User: A valine flanked by two glycines stands out in a surface loop of my target, 2-amino-4-hydroxy-6-hydroxymethyldihydropteridine diphosphokinase from Actinomycetes. The binder is a nanobody, and both chains are numbered sequentially, with no antibody scheme.

Target: MTPLPGGRLVPPTRNTQAKLDRLARDEVRANETPQHSVAAILALGANLGNRAETLDAAVRDLSDVPGILEVTLSPVVDSVAVKLDGPDPDAPGYLNAVARVRTTLSPRDLLAAGAEIERAHGRERLERWGDRTLDIDIITYGDLEIETPTLTIPHPRAVERDFVLGPWWALDPDAILPGVGPVAELLRALQTTPIETERP

Starting nanobody: EVQLLESGGGEVQPGGSLRLSCAASGFTISDFLMSWYRQAPGKQREWVSVILRNGGTVYAESVKGRFTISRDNAKNTLYLQMSSLRAEDTAVYYCARLPIDDSPSSRRSWGQGTLVTVKP

Computed backbone of the complex, before any changes:
């Protein structure tokens, strides 16, 4: 229902109703426990303290989560910290990898498990006055495509992150980013000169 | 308010060409990933092509070499040039703005679609 000025309610238009239906469906799907285990891709990043040890600890923590059945880590890469206006070589670098996990957790429960692990590593830095040391993002969850206020899958920024796509490709050369295309082709396209059609 | 308005659909003979347009308003198309999808009768919507913010392009295997995605940033318009059209290309084609974060203002947006019919 879409309120109008003066408090009178008017039924949503066909376009508005379709958007509401998709959001409601995505909220249901975000909370669904799968019938069989699902492969998910998580992006891991560490940029403070002993970064390699942080990544190793994160993998062990993930392996200990009830409902995460297998964890396979990609090759680890060094990357430059990225800001809104591009890479910043003066900022501390990241160690990045992806983890393929096999899970019986719903997308929302997987997100919560990742957030708990991040929090545990952030809290270990309290007495050192540091920032968060570990990032864990859900990149994919099977072939799921959802958008909710708190969870978008596939991760909306993965398509342009070579520090995600590179390790993911190394782990699985046939990887597909659902709704966007093959990871190998996306890596190639990140270096493509803009296509020049109908220029001003 | 975000709007995507597709045009350029119609009937065409096999082997023919069409150019689809998607006029965008309420956002700058070069700030987002822009994509084409299609949905044939009785089938799931399928991805066709994407253009990245840097201008790089990726295509579904079924259309590679026949379709070209492009944009005109000055006109804020996305295009799909389709050539060597086949009966299986018959579908409603949708322009989409893909999300860049979890914010409500950057959620996926869809056009209303434009019908392409390739005669048998």
């Amino acid at each position: 229902m879409t309120p109008l000025p003066g408090g009178r309610l008017v039924p949503p238009t066909r376009n508005t109703q379709a958007k509401l239906d998709r959001l409601a469906r995505d909220e249901v799907r975000a909370n669904e426990t799968p019938q069989h285990s699902v492969a998910a891709i998580l992006a891991l990043g560490a940029n403070l303290g002993n970064r390699a040890e942080t990544l190793d600890a994160a993998v062990r923590d993930l392996s200990d989560v009830p409902g995460i059945l297998e964890v396979t880590l990609s090759p680890v890469v060094d990357s430059v910290a990225v800001k809104l206006d591009g890479p910043d070589p003066d900022a501390p670098g990241y160690l990045n990898a992806v983890a393929r996990v096999r899970t019986t957790l719903s997308p929302r429960d997987l997100l919560a498990a990742g957030a708990e692990i991040e929090r545990a590593h952030g809290r270990e830095r309290l007495e050192r006055w540091g920032d968060r040391t570990l990032d864990i993002d859900i990149i994919t969850y099977g072939d799921l495509e959802i958008e909710t206020p708190t969870l978008t899958i596939p991760h909306p920024r993965a398509v342009e992150r070579d520090f995600v796509l590179g390790p993911w490709w190394a782990l699985d050369p046939d990887a597909i980013l659902p709704g966007v295309g093959p990871v190998a082709e996306l890596l190639r396209a990140l270096q493509t000169t803009p296509i020049e059609t109908e220029r001003p | 308010e975000v709007q995507l308005l597709e045009s350029g659909g119609g009937e065409v003979q096999p082997g023919g060409s069409l150019r689809l347009s998607c006029a965008a308003s309420g956002f700058t198309i070069s700030d987002f990933l822009m994509s084409w999808y299609r949905q044939a009768p009785g089938k799931q919507r399928e991805w066709v092509s994407v253009i990245l913010r840097n201008g790089g392009t990726v295509y579904a295997e079924s259309v590679k070499g026949r379709f070209t995605i492009s944009r005109d940033n000055a006109k804020n318009t996305l295009y799909l040039q389709m050539s060597s059209l086949r009966a299986e290309d018959t579908a409603v084609y949708y322009c989409a703005r893909l999300p860049i974060d979890d914010s409500p203002s950057s959620r996926r947006s869809w056009g209303q679609g434009t019908l392409v019919t390739v005669k048998p």

Model: That valine is the target's V180, and binder W47 lies against its loop. Nothing here is measured in a lab: structures are computed, and each effect is judged from the predicted interface. Each variant is compared with the template, the best design so far.

User: Binder N54, in CDR2, grazes target A189, L190 and P194. Would N54T be a gain or a loss for binding?

Model: A predicted loss. Threonine keeps no steady contact, so even asparagine's light touch may be useful.

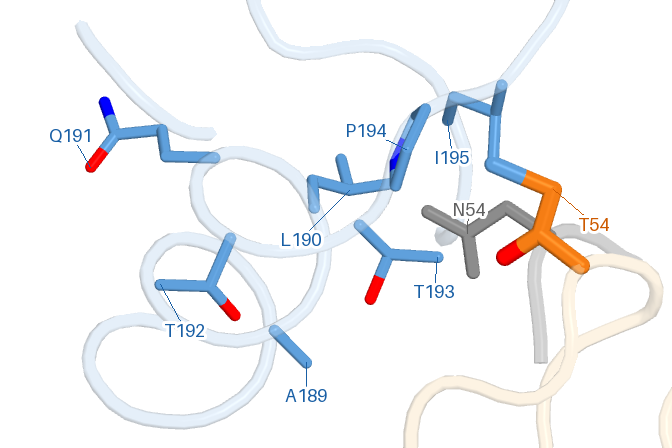
N54T beside target A189 to I195, with the old side chain gray, the new one orange and the target's residues blue. In every panel, a dashed line is a polar contact in that particular model; the text counts only contacts that most of the models share.

User: How does G56A change binding? This CDR2 glycine brushes target A189 and T192.

Model: It leaves predicted binding about as is, and the template stays. The pose shifts and alanine only skims A189, so the methyl seems to add little.

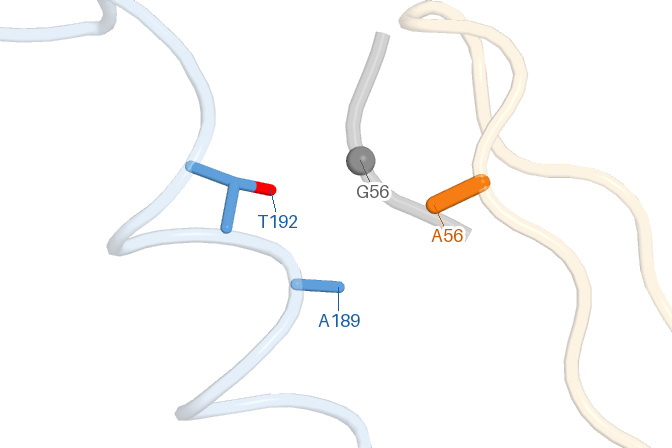
G56A with target A189 and T192.

User: R53 in CDR2 forms a salt bridge with target E160, and D102 in CDR3 hydrogen-bonds to target T152. Is R53G/D102F an upgrade or a downgrade?

Model: A large predicted downgrade. The nanobody cannot be placed reliably, so there are no new contacts to read. Removing two polar links may be too much, but neither substitution can be blamed alone.

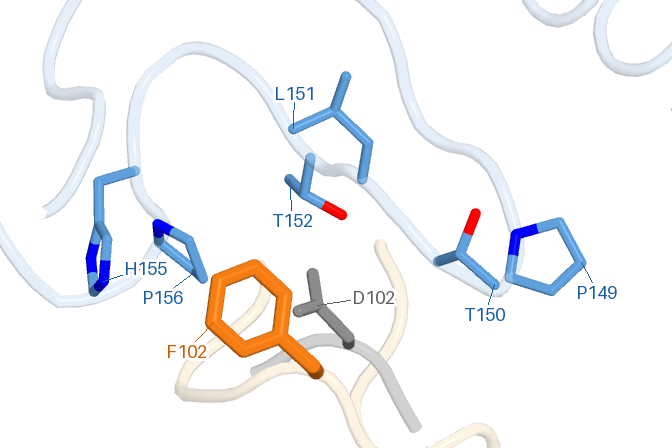
D102F with target P149 to T152, H155 and P156.

User: V50 in CDR2 just reaches target V180. Would V50T be a gain or a loss?

Model: A predicted gain, and it becomes the template. Threonine rests against V180 and hydrogen-bonds to its backbone. It has nearly valine's shape, so the hydroxyl probably adds a bond without demanding more room.

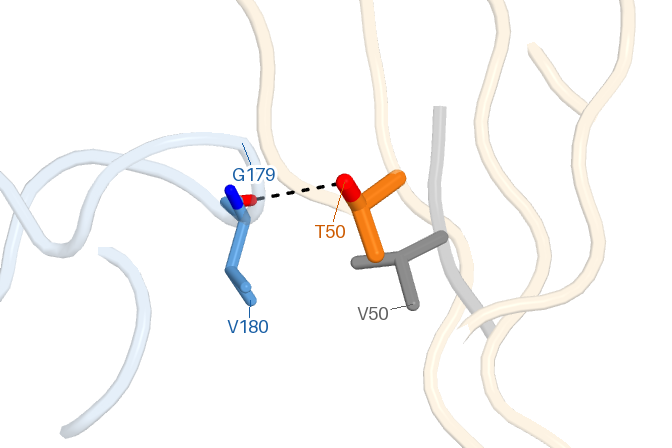
V50T with target G179 and V180.

User: P99 in CDR3 sits against target E147. What does P99R do to binding?

Model: It erodes predicted binding. Arginine forms a salt bridge with E147 and contacts T152 and P156, while binder D102 trades its bond to T152 for a salt bridge with target R157. The new charge pairs may not repay the loss of proline's hold on the loop's shape.

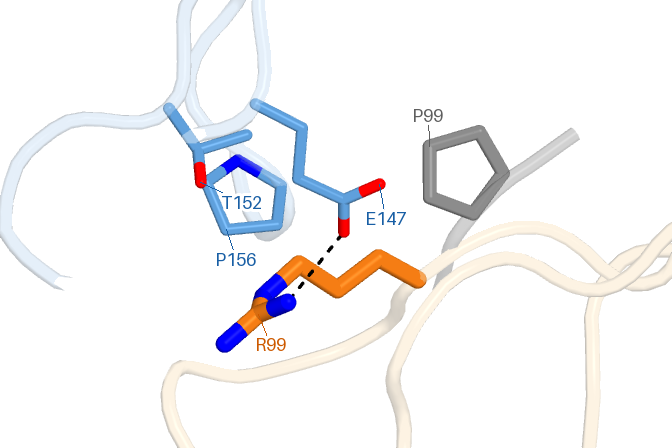
P99R with target E147, T152 and P156.

User: Binder R53 pairs with target E160, and I100 in CDR3 grazes target P156 and R157. Is R53Y/I100L an upgrade or a downgrade?

Model: Neither; a sideways move in the prediction, and it is not kept. Tyrosine lies against E160, and leucine grazes the same pair. Binder L33 and P99 gain contact with target V180 and T152 respectively, while binder Y37 loses its bond to the target's G179 backbone. These changes may cancel.

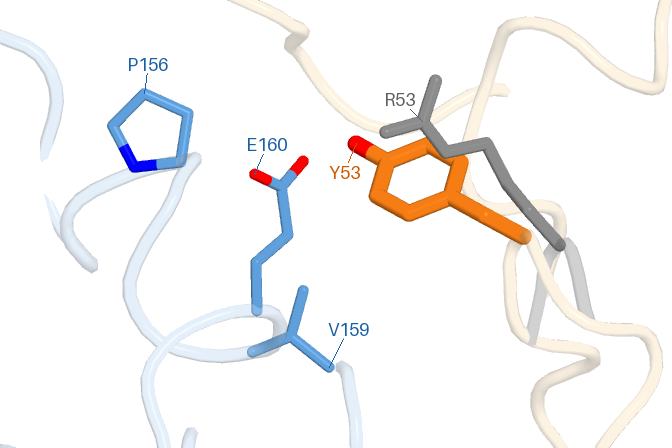
R53Y with target P156, V159 and E160.

User: R108 in CDR3 forms salt bridges with target E145 and E147, plus a backbone hydrogen bond to E147. Is R108N a gain or a loss?

Model: A large predicted loss. The backbone bond survives, but both salt bridges go. This acidic patch apparently needs a long, positive side chain, and asparagine is short and neutral.

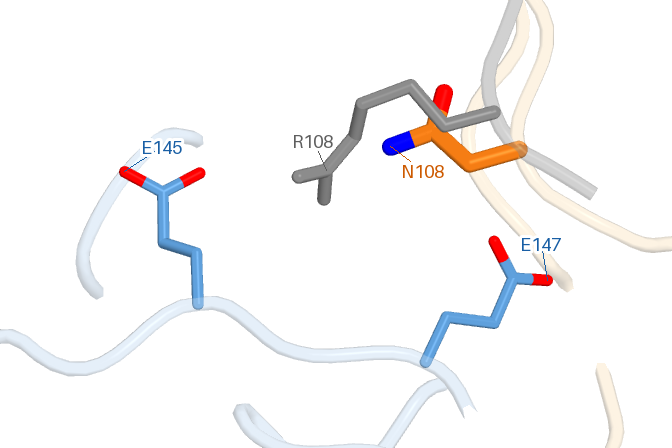
R108N with target E145 and E147.

User: In the current template, binder N54 hydrogen-bonds to the backbone of target A189. How does N54L change binding?

Model: It sharply erodes predicted binding. Leucine finds no lasting contact. Although similar in size, its side chain cannot donate a hydrogen bond, which probably matters at this helix.

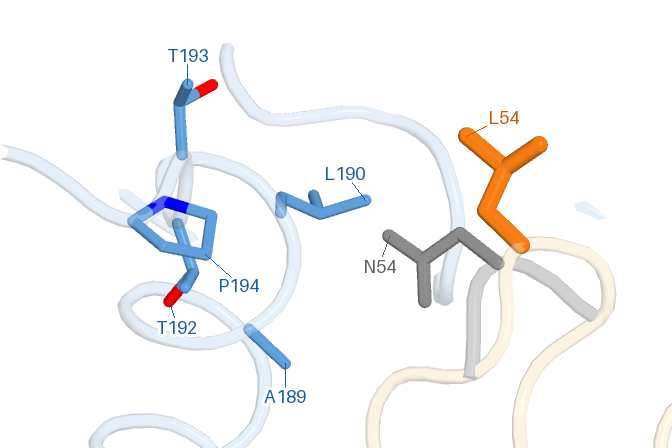
N54L with target A189, L190 and T192 to P194.

User: Binder D102 hydrogen-bonds to target T152. Is D102Y an upgrade or a downgrade?

Model: Neither, as modelled, so the template stands. Tyrosine lies across target L151, T152 and P156, and that broader contact plausibly makes up for the lost bond.

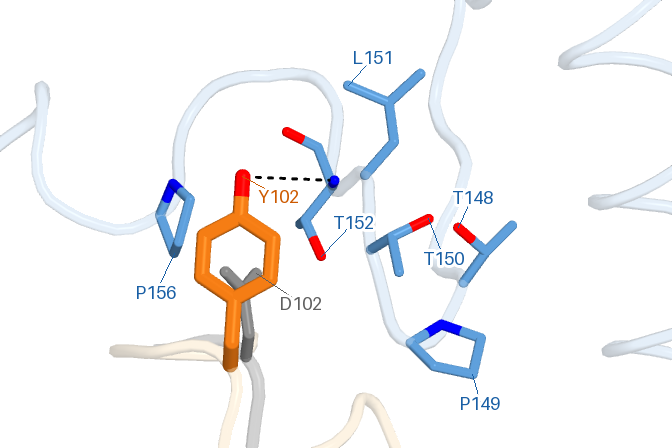
D102Y with target T148 to T152 and P156.

User: Binder R53 pairs with target E160, while T57 in CDR2 brushes target A189. Would R53Y/T57I be a gain or a loss?

Model: A large computed loss. Tyrosine again rests on E160, isoleucine has no steady contact, and binder N54 loses its bond to A189. R53Y is tolerated alongside I100L, which casts suspicion on T57I disturbing CDR2, though no variant isolates it.

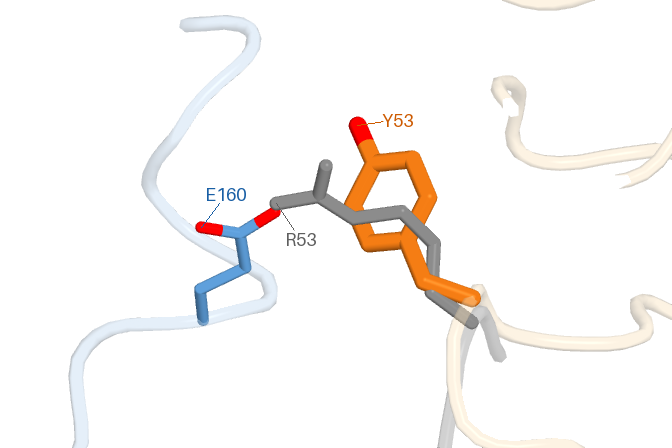
R53Y with target E160.

User: With binder N54 now bonded to the backbone of target A189, what does N54T do on this template?

Model: It weakens predicted binding here too. Threonine touches target T193 but loses the A189 bond. Polarity alone seems insufficient; asparagine's reach and geometry probably count.

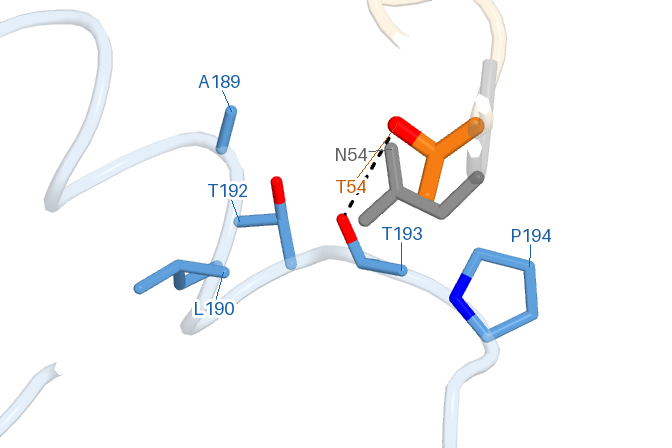
N54T with target A189, L190 and T192 to P194.

User: Binder P99 rests against target E147. Is P99G a gain or a loss?

Model: A large predicted loss. Glycine only grazes target P156, and binder D102 loses its bond to T152. Arginine here also breaks that bond, suggesting that proline's rigid ring positions this stretch of CDR3.

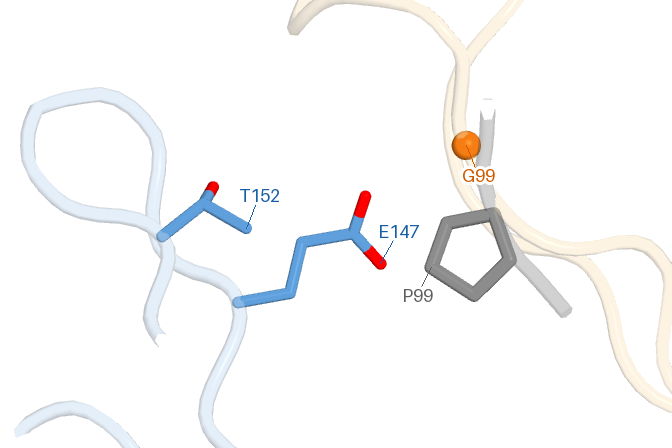
P99G with target E147 and T152.

User: Binder T57 skims target A189, and R107 in CDR3 lightly touches target L23, E147 and P149. Is T57F/R107Y an upgrade or a downgrade?

Model: A predicted upgrade, and both substitutions join the template. Phenylalanine still only skims A189, whereas tyrosine settles against L23, E147 and T148 and hydrogen-bonds to the T148 backbone. Binder P99 gains packing with target T152, and binder R108 with E145. Tyrosine's ring and hydroxyl offer a plausible explanation, but the credit belongs to the pair.

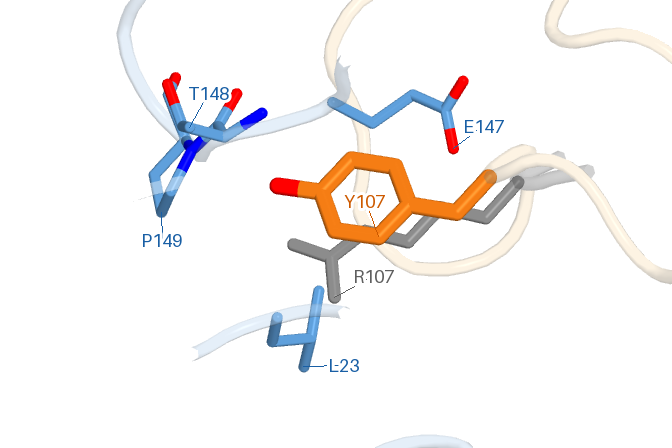
R107Y with target L23 and E147 to P149.

User: L33 in CDR1 lies against target V159. How does L33V change binding?

Model: It boosts predicted binding and is carried forward. Valine contacts E160 instead, and binder L52 gains target L190. Binder S35 loses a bond to the G179 backbone, and the packing just gained by P99 and R108 disappears. A shorter side chain may let the surfaces settle better, though these mixed contacts do not clearly explain it.

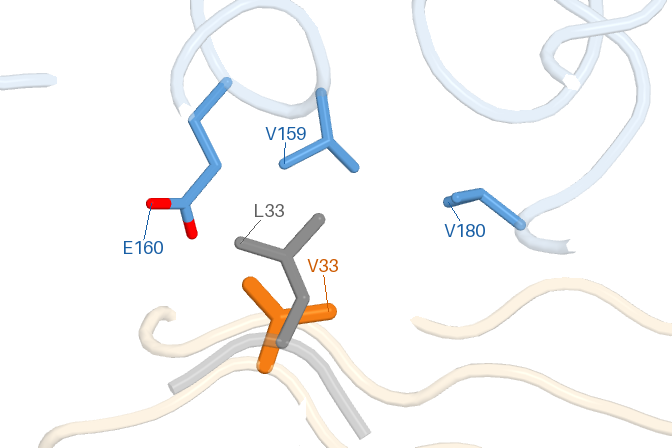
L33V with target V159, E160 and V180.

User: Binder T50 touches target V180 and bonds to its backbone. Is T50M an upgrade or a downgrade?

Model: A large predicted downgrade. The nanobody takes a different pose, with methionine against target G166 and W169. A longer side chain lacking the hydroxyl probably cannot fit the original arrangement.

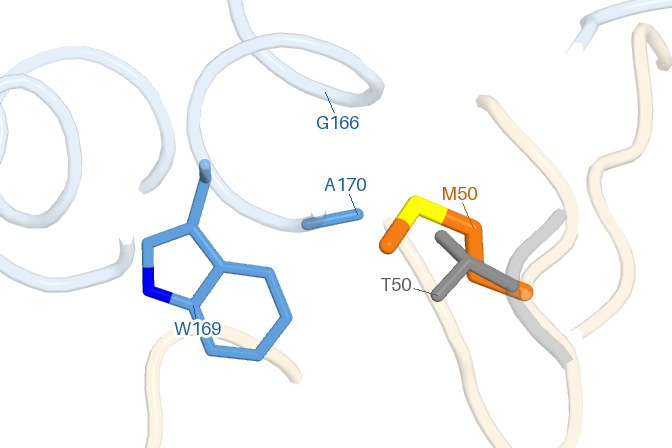
T50M with target G166, W169 and A170, the old binder laid onto the new pose.

User: Binder T50 holds that V180 bond, and D101 in CDR3 grazes target T152, P156 and R157. Would T50I/D101N be a gain or a loss?

Model: A large modelled loss. The pose shifts, isoleucine meets target V159, and asparagine brushes P156 and R157. Binder Y37 loses its packing with G179, and binder D102 and Y107 lose their bonds to T152 and T148. Extra nonpolar bulk at position 50 is a likely cause, but D101N may contribute.

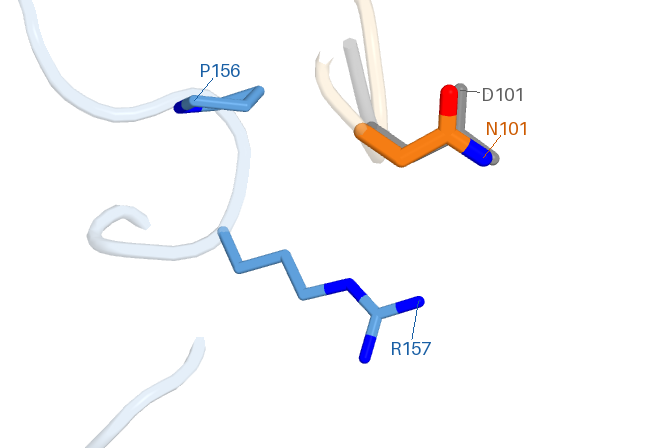
D101N with target P156 and R157.

User: Binder D102 bonds to target T152, and binder Y107 contacts L23, E147 and T148, bonding to the T148 backbone. What does D102Y/Y107R do?

Model: It leaves predicted binding about level and is not kept. Y102 covers target T150, L151 and T152, R107 rests on E147, and binder N54 gains a bond to the L190 backbone. Either these contacts compensate, or Y107 matters less than its contacts suggest.

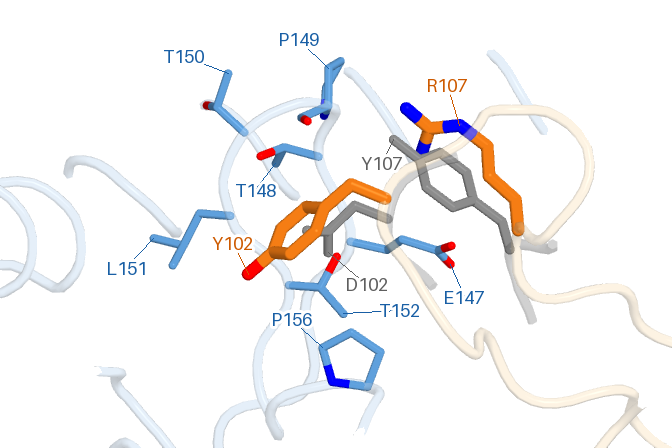
D102Y/Y107R with target E147 to T152 and P156.

User: Binder D101 brushes target T152, P156 and R157, while binder D102 bonds to T152. Is D101E/D102K an upgrade or a downgrade?

Model: Neither; the prediction moves sideways and the template stays. Glutamate grazes P156 and R157, and lysine lies against P156. Position 102 apparently does not require a negative charge, at least beside E101.

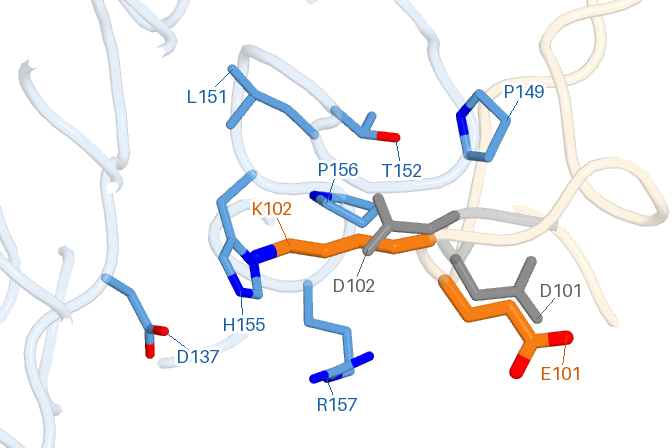
D101E/D102K with target residues including L151, T152, P156 and R157.

User: Which design is best overall, and what does this target want?

Model: The best carries L33V/V50T/T57F/R107Y. It is predicted to bind far better than the start, with a confidently modelled interface.

Its sequence: EVQLLESGGGEVQPGGSLRLSCAASGFTISDFVMSWYRQAPGKQREWVSTILRNGGFVYAESVKGRFTISRDNAKNTLYLQMSSLRAEDTAVYYCARLPIDDSPSSYRSWGQGTLVTVKP

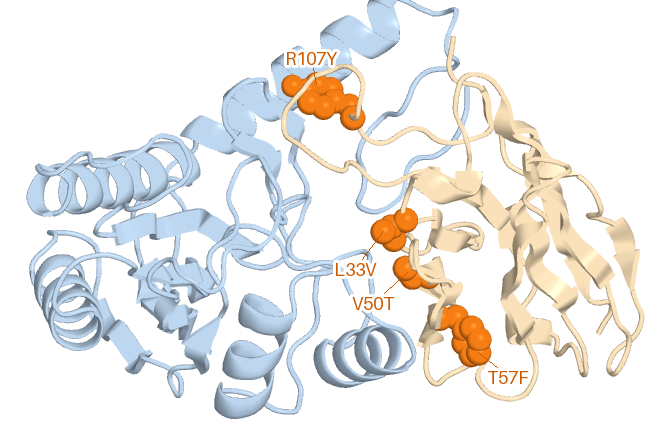
The final complex, target pale blue and binder pale orange, with side chains that differ from the start as orange spheres.

The predictions favor a small hydroxyl side chain at binder position 50, joining framework Y37 and W47 in bonding to the backbone of the target's G179 and V180 loop. They favor arginine at binder position 108 facing target E145 and E147, rigid proline at 99, asparagine at 54 beside the A189 helix, and valine over leucine at 33. Aromatics at 57 and 107 are favored as a pair.

Binder L52 and V58 also lie against that helix, and binder R45 and K64 pair with target E145 and E185, though no variant tests them. Binder R53 pairs with E160 but never changes alone, while position 102 tolerates quite different side chains.

The predictions argue against larger nonpolar residues at binder position 50, losing the charge at 108, replacing P99 or N54, and the combinations R53G/D102F and R53Y/T57I.